# A minibinder on a Pontibacter STAS/SEC14 protein

The binder covers a stretch of helices and loops on its target, a STAS/SEC14 domain-containing protein from Pontibacter, where aromatic and aliphatic side chains lie among charged ones. Every structure and outcome here is a computed view of that interface, and none is a laboratory measurement.

Target sequence (possibly one domain of the protein): MHLASQHNFQLQTVYEDEYLKVEIDEKQSFIYVEWYKHPSSDKFRQLFQKLAAITIDNKIEYWLSDARAIHYLEFSDQNWLLQTVAPLLKKSTLKKFARVTTKEGLALMDATRIYSGIEQQRDFEVKTKFELFISKEAALDWLYDGDYH

Starting binder, 88 residues: LASLLDSLLDAAEELVEEYGLDDEDARELREFAAQYRASISAFLALMEEEDDEDLDERVRRLVYIARKRIRQFAEYLAEQRRERRRRR

Predicted starting complex, target first:
Amino acid sequence: MHLASQHNFQLQTVYEDEYLKVEIDEKQSFIYVEWYKHPSSDKFRQLFQKLAAITIDNKIEYWLSDARAIHYLEFSDQNWLLQTVAPLLKKSTLKKFARVTTKEGLALMDATRIYSGIEQQRDFEVKTKFELFISKEAALDWLYDGDYH
Amino acid sequence: LASLLDSLLDAAEELVEEYGLDDEDARELREFAAQYRASISAFLALMEEEDDEDLDERVRRLVYIARKRIRQFAEYLAEQRRERRRRR
């Protein structure tokens, strides 16, 4: 992994288990999540709540999620994200969320339903921009497009 | 694989009847299914250029998952309708 060398990140691991690794750069307000394997729905929801808390507590502005190990999002988990996590992110400083997925994940529109639901709530001051990618490099370019840091 | 992609639209029609969806919910379910058909069709078109040995299996898996989501959405629409009726 050459994430740190491309953008001068000073990453600190703040959580890791068999399902994912979470690294932050407090100075750049950046969180990097790398998923290792697909969890059960219960574990997925537990971990995503933890990610939201870390994001809020550290005033994260840019989130990169490498979710290529997630096979697909269960429909009930998509509903849960819309109803539970999206409102929490309205309280955050999150400006951009980039998800790296597979071509299958893109075809299944795993995140598209969630993003469309959040966009319908934009009148409620959700300012976060969401985008899907098939490479980390493209995602990083988008996260920092136009930013000087 | 074209007939397999069209099966997503057929699944929506079957579910409209099975759950007795009204015109508005039926339109939403049909649009939902059409979005999957279009998205998986684009995947197929892209991957045909790469001469992928497992393409048939990958597309069949995507269609299988999409059919499950179409059924789950039909169930969701039916539940929302029952909730509205109970409040009356």
């Amino acid at each position: 992994m050459h994430l740190a060398s491309q953008h001068n990140f000073q990453l600190q691991t703040v959580y890791e288990d068999e399902y994912l690794k979470v690294e932050i750069d407090e100075k750049q307000s950046f969180i990097y999540v790398e998923w290792y394997k697909h969890p059960s729905s219960d574990k997925f929801r537990q971990l995503f709540q933890k990610l939201a808390a870390i994001t809020i507590d550290n005033k994260i502005e840019y989130w990169l999620s490498d979710a290529r190990a997630i096979h697909y999002l269960e429909f009930s988990d998509q509903n849960w994200l819309l109803q539970t996590v999206a409102p929490l992110l309205k309280k955050s400083t999150l400006k951009k969320f980039a998800r790296v997925t597979t071509k299958e994940g893109l075809a299944l529109m795993d995140a598209t339903r969630i993003y469309s639901g959040i966009e319908q709530q934009r009148d409620f001051e959700v300012k976060t921009k969401f985008e899907l990618f098939i490479s980390k490099e493209a995602a990083l370019d988008w996260l920092y497009d136009g930013d000087y840091h | 694989l074209a007939s397999l992609l069209d099966s997503l639209l057929d699944a929506a029609e079957e579910l409209v009847e099975e759950y007795g969806l009204d015109d508005e919910d039926a339109r939403e379910l049909r649009e939902f299914a059409a979005q999957y058909r279009a998205s998986i069709s684009a995947f197929l078109a892209l991957m045909e250029e790469e001469d992928d040995e497992d393409l048939d299996e990958r597309v069949r898996r995507l269609v299988y998952i999409a059919r499950k989501r179409i059924r789950q959405f039909a169930e969701y629409l039916a539940e929302q309708r029952r909730e509205r009726r109970r409040r009356r």

The binder's helix 2 lies along target Lys103 to Met109. Its helix 3 reaches from target Glu104 and Leu108 to target Tyr72, Leu73 and Phe75. Substitutions are always in the binder, and each candidate is compared with the parent, the best design so far.

## Around target Ala107 and Phe75

Q: What happens to binding if we go with p.Ser39Tyr/p.Tyr76Trp?

A: It is predicted to weaken. Ser39, on helix 2, hydrogen-bonds to the backbone of target Ala107. Tyrosine still rests against target Ala107 and Met109 but loses that bond, perhaps because its hydroxyl sits too far out. On helix 3, Trp76 gives up the tyrosine's faint touch on target Phe75.

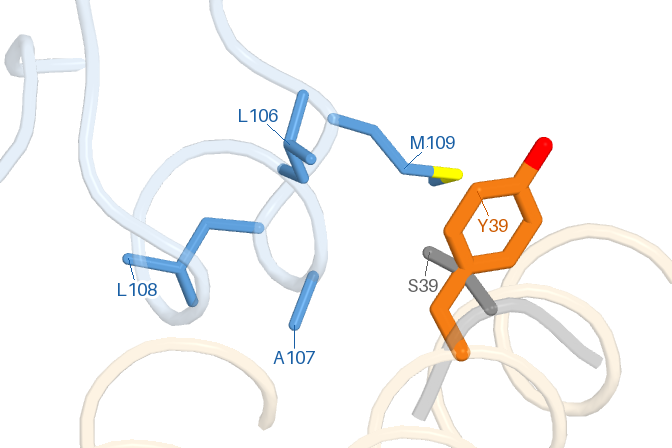
The p.Ser39Tyr site, with the old side chain gray, the new one orange and target Leu106 to Met109 blue. Dashes in these pictures mark polar contacts in a single prediction; the text follows the consensus of the predictions, so the two can differ.

Q: Does p.Ile40Gly/p.Gln72Met impair binding?

A: Yes, severely in the prediction, and no reliable pose emerges. In the parent, Ile40 only grazes target Ala107, while Gln72 lies against target Phe75. Glycine may destabilize helix 2, and methionine removes a polar group from helix 3; either could matter.

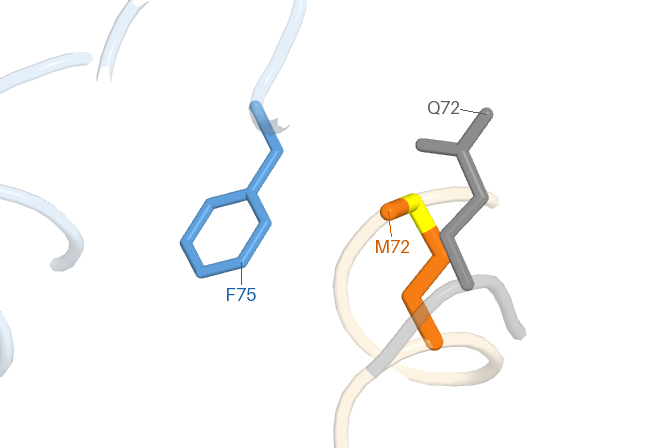
The p.Gln72Met site beside target Phe75.

Q: Say we engineer in p.Ser39Val/p.Phe43Glu. Gain, loss, or no real change?

A: A large predicted loss, again without a trustworthy pose. Valine has no hydroxyl for the target's Ala107 backbone. Phe43, on helix 2, covers target Lys103, Glu104 and Ala107, so glutamate would replace a broad nonpolar face with a charge near another acid.

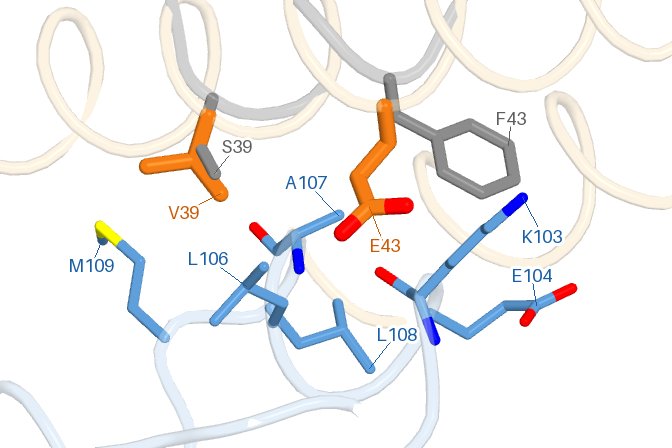
The p.Ser39Val/p.Phe43Glu variant laid onto the parent's pose, with target Lys103, Glu104 and Leu106 to Met109.

Q: Does the p.Phe32Tyr/p.Gln72Asp variant hold on more tightly?

A: Yes, the prediction improves, and this becomes the parent. Tyr32, on helix 2, brushes target Phe75 as phenylalanine did, but no longer target Arg113. Asp72 keeps the contact with target Phe75, although it sits near the like charge of target Glu74. Binder Tyr76 now settles against that same ring, which may explain the gain.

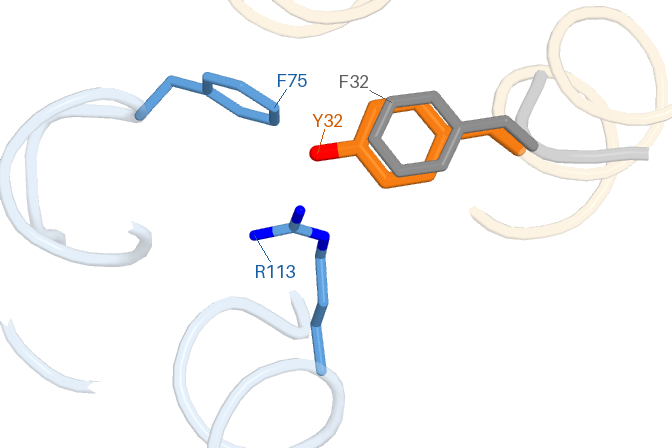
The p.Phe32Tyr site with target Phe75 and Arg113.

## Around target Lys103 and Glu104

Q: What happens to binding with p.Phe43Ser/p.Leu46Val?

A: Predicted binding gets much weaker. Phe43 lies against target Lys103 and Glu104, whereas serine only skims target Lys103 and Ala107. Position 46, further along helix 2, hardly reaches target Lys103 as either residue, so the missing ring is the likelier cause.

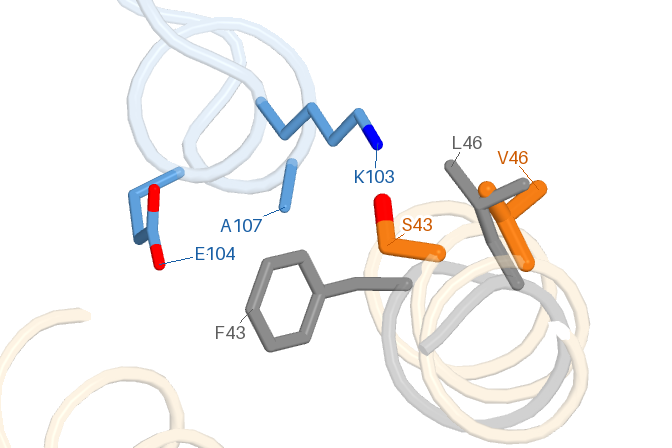
The p.Phe43Ser/p.Leu46Val sites with target Lys103, Glu104 and Ala107.

Q: Does p.Phe43Met/p.Leu62Tyr impair binding?

A: Yes, the modelled loss is large, and the pose shifts. Met43 leaves target Lys103 and Glu104 for Leu106 and Ala107. On helix 3, Tyr62 keeps leucine's contacts with target Glu104 and Leu108 and adds Ala107. The salt bridge to target Glu104 passes from binder Arg58 to Arg61. These hydrophobic replacements apparently have the wrong shape for the original fit.

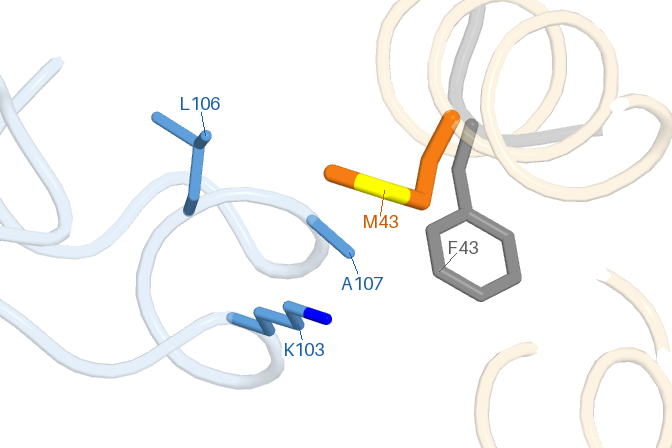
The p.Phe43Met site with target Lys103, Leu106 and Ala107, the old binder laid onto the new pose.

Q: Say we introduce p.Met47Trp/p.Arg61Gln. Gain, loss, or no real change?

A: A predicted loss. Trp47, on helix 2, presses on target Lys103, which methionine only grazes. On helix 3, Gln61 loses arginine's light touch on target His71 and Tyr72. These small changes do not clearly explain the result.

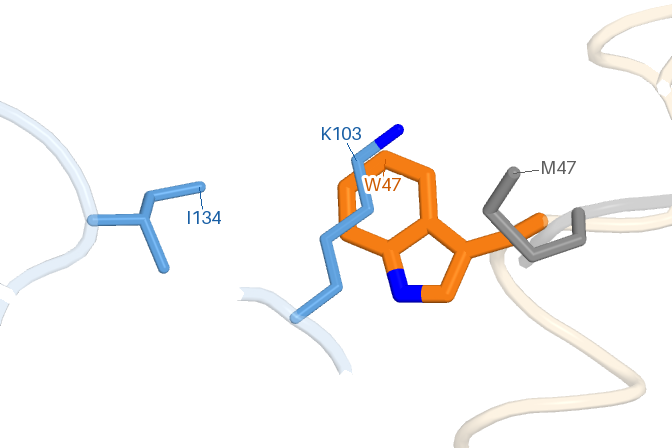
The p.Met47Trp site with target Lys103 and Ile134.

Q: Does the p.Arg61Ala/p.Leu62Gly variant grip more tightly?

A: Seemingly not; its predicted grip loosens sharply, with no dependable pose. Arg61 is only marginally involved, but Leu62 rests on target Glu104 and Leu108. Glycine removes that side chain entirely and may also loosen helix 3.

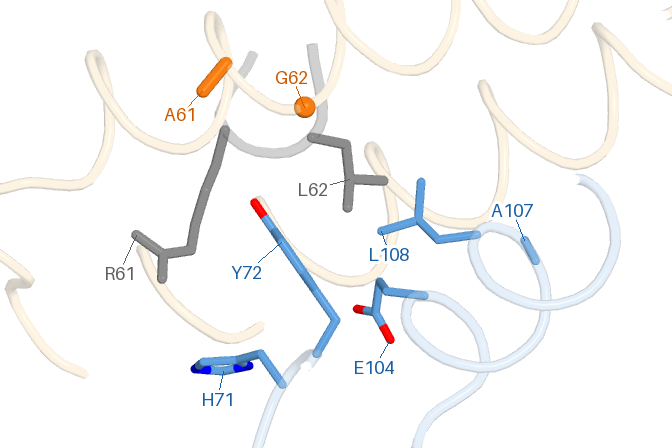
The p.Arg61Ala/p.Leu62Gly sites with target His71, Tyr72, Glu104, Ala107 and Leu108.

## Between target Leu73 and Met109

Q: What happens to binding if we choose p.Gln35Asp/p.Tyr76Trp?

A: It is predicted to improve, and both substitutions carry forward. Position 35, on helix 2, has no lasting target contact before or after. Trp76 lies on target Phe75 as tyrosine does, possibly helped by its broader ring. Tryptophan also appears in the weaker p.Ser39Tyr candidate, so its value may depend on its surroundings.

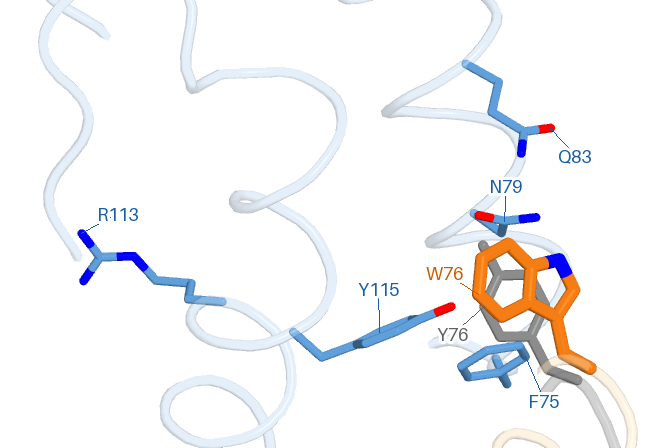
The p.Tyr76Trp site with target Phe75, Asn79, Gln83, Arg113 and Tyr115.

Q: Does p.Tyr32Asp/p.Arg69Gln impair binding?

A: No; predicted binding is about the same, and the parent stays. Asp32 trades slight contacts with target Phe75 and Ala111 for a salt bridge to target Arg113. On helix 3, Arg69 hydrogen-bonds to the target backbone at Leu73 and Leu108, while glutamine bonds at Leu73 and Phe75. Binder Tyr36 also gains a bond to target Arg113, yet these new polar contacts bring no net benefit.

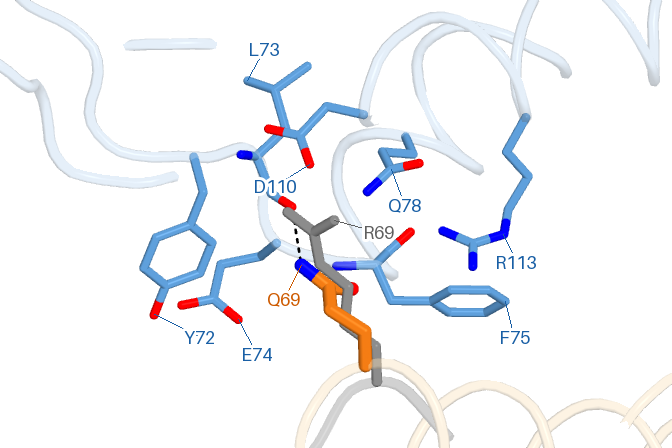
The p.Arg69Gln site with target Tyr72 to Phe75, Gln78, Asp110 and Arg113.

Q: Say we build p.Leu62Val/p.Arg69Gln. Gain, loss, or no real change?

A: A predicted gain, giving a new parent. Val62 and Gln69 both let go of target Leu108, keeping target Glu104 and the Leu73 backbone respectively. Binder Ser39 packs less on target Ala107, but binder Tyr32 now meets target Met109 and Tyr36 bonds to its backbone. The shorter side chains may let helix 2 seat better there, though neither is tested alone.

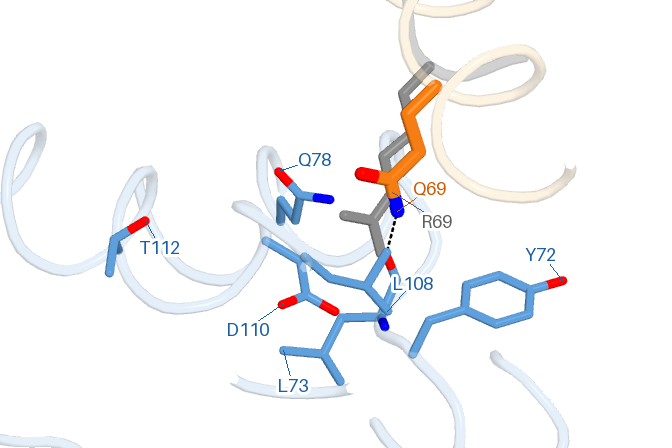
The p.Arg69Gln site with target Tyr72, Leu73, Gln78, Leu108, Asp110 and Thr112.

Q: Does the p.Tyr36Leu/p.Val62Leu variant hold the target more tightly?

A: Seemingly not; its modelled grip loosens. Leu36, on helix 2, keeps target Leu108 but loses both the packing and the backbone bond at target Met109. Binder Tyr32 leaves that methionine too. Leu62 regains target Leu108 and binder Ser39 packs more closely, apparently without making up for the aromatic contacts.

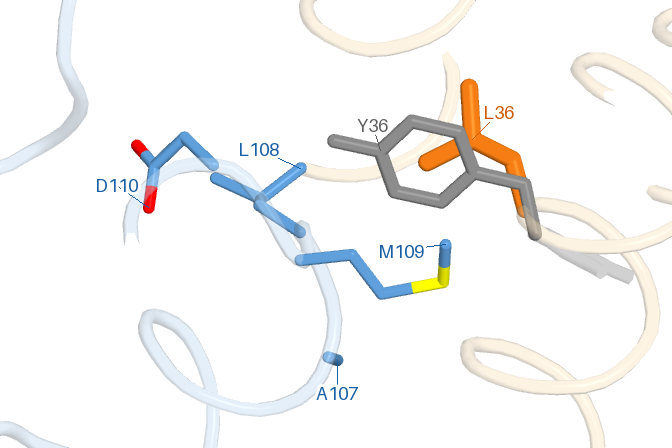
The p.Tyr36Leu site with target Ala107 to Asp110.

## Target Tyr72 to Phe75 and the neighboring patch

Q: What happens to binding with p.Lys68Val/p.Phe73Ile?

A: It is expected to weaken greatly. Both positions lie on helix 3. Valine cannot make the salt bridge from Lys68 to target Glu74, while Ile73 still contacts target Phe75 but lacks a ring. Binder Tyr32 and Tyr36 also lose, respectively, their packing and backbone bond at target Met109, so the disturbance seems to spread.

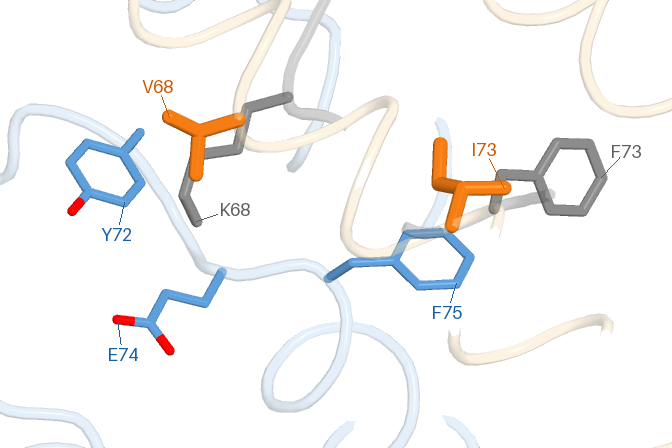
The p.Lys68Val/p.Phe73Ile sites with target Tyr72, Glu74 and Phe75.

Q: Does p.Glu50Ser/p.Ile65Met impair binding?

A: Yes, predicted binding falls steeply. Glu50, on helix 2, forms a salt bridge with target Lys103, which short, neutral serine scarcely reaches. Ile65, on helix 3, spans target Tyr72 and Leu108, whereas methionine keeps only Tyr72. Either loss could be responsible.

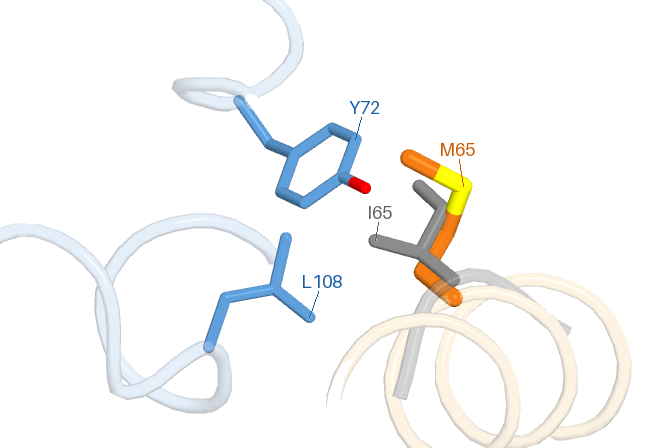
The p.Ile65Met site with target Tyr72 and Leu108.

Q: Say we make p.Ser39Asp/p.Arg61Tyr. Gain, loss, or no real change?

A: A computed loss. Asp39 touches target Ala107 but loses the backbone bond, plausibly because a carboxylate cannot donate to a carbonyl. Tyr61 only brushes target His71 and Tyr72, where arginine has no stable contact. Binder Tyr36 moves its backbone bond from target Met109 to Leu108.

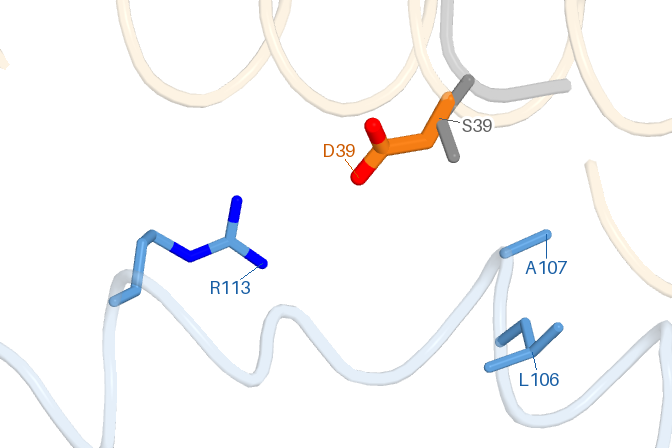
The p.Ser39Asp site with target Leu106, Ala107 and Arg113.

Q: Does the p.Leu46Met/p.Asp72Phe variant hold on more tightly?

A: Seemingly not; its predicted grip is far looser. Met46 reaches target Lys103, unlike leucine, and Phe72 keeps target Phe75 while removing the like charge near target Glu74. Both look helpful, but binder Tyr32 leaves target Met109 and Tyr36 loses its backbone bond there. Together with p.Gln72Met, this suggests that binder position 72 prefers a polar residue.

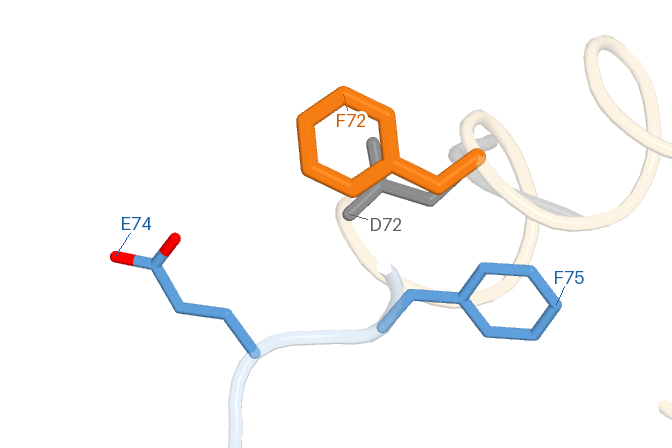
The p.Asp72Phe site with target Glu74 and Phe75.

Q: What happens to binding if we go with p.Lys68Leu/p.Gln69Asn?

A: It gets much weaker in the prediction. Leu68 gives up the salt bridge to target Glu74. Asn69, one carbon shorter than glutamine, leaves the target's Leu73 backbone to bond with and lean on target Tyr72. Binder Tyr36 again shifts its bond from target Met109 to Leu108. Both hydrophobic replacements of Lys68 accompany large losses, suggesting that its charge matters.

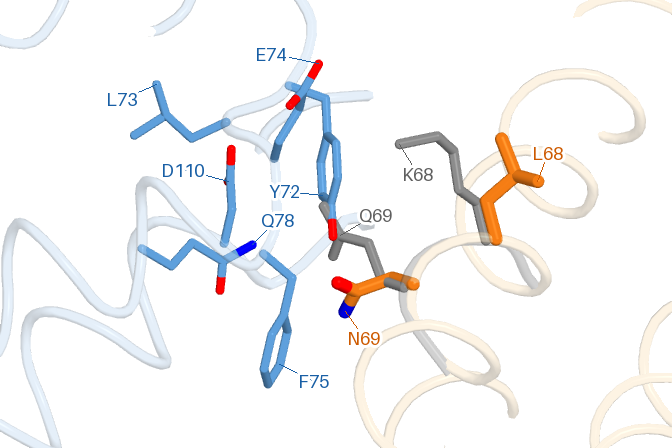
The p.Lys68Leu/p.Gln69Asn sites with target Tyr72 to Phe75, Gln78 and Asp110.

## The whole interface

The best design carries p.Phe32Tyr/p.Gln35Asp/p.Leu62Val/p.Arg69Gln/p.Gln72Asp/p.Tyr76Trp. It is predicted to bind far better than the start, with a confidently modelled interface.

Final binder: LASLLDSLLDAAEELVEEYGLDDEDARELREYAADYRASISAFLALMEEEDDEDLDERVRRVVYIARKQIRDFAEWLAEQRRERRRRR

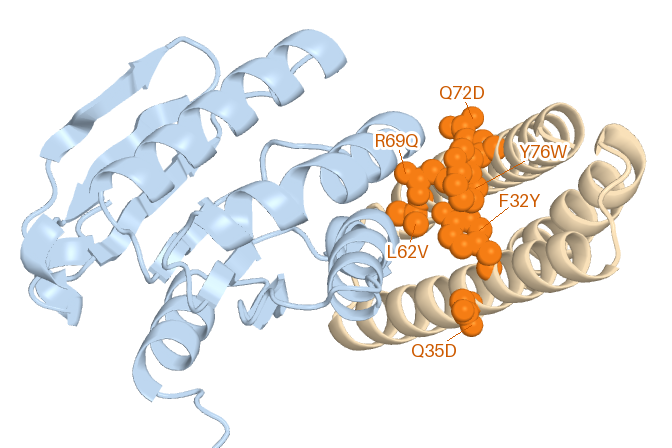
The final complex, with the target pale blue, the binder pale orange and the side chains that differ from the start as orange spheres.

What does this target want? Because substitutions come in pairs, preferences at single positions remain inferences. On binder helix 2, the predictions favor Tyr32 and Tyr36 against target Met109, which Asp35 also touches in the final model. They favor a small hydrogen-bond donor, Ser39, at the target's Ala107 backbone, and the ring of Phe43 over target Lys103, Glu104 and Ala107.

On binder helix 3, they favor compact, branched Val62 against target Glu104, Ile65 across target Tyr72 and Leu108, and Gln69 reaching the target's Leu73 backbone. Polar Asp72 and aromatic Phe73 and Trp76 surround target Phe75. Binder Glu50, Arg58 and Lys68 supply the opposite charges for target Lys103, Glu104 and Glu74.

The predictions disfavor replacing binder Ser39 or Phe43, removing the charges at 50 or 68, putting glycine in the contacting helices, and placing a bulky ring at 62 or a hydrophobic side chain at 72.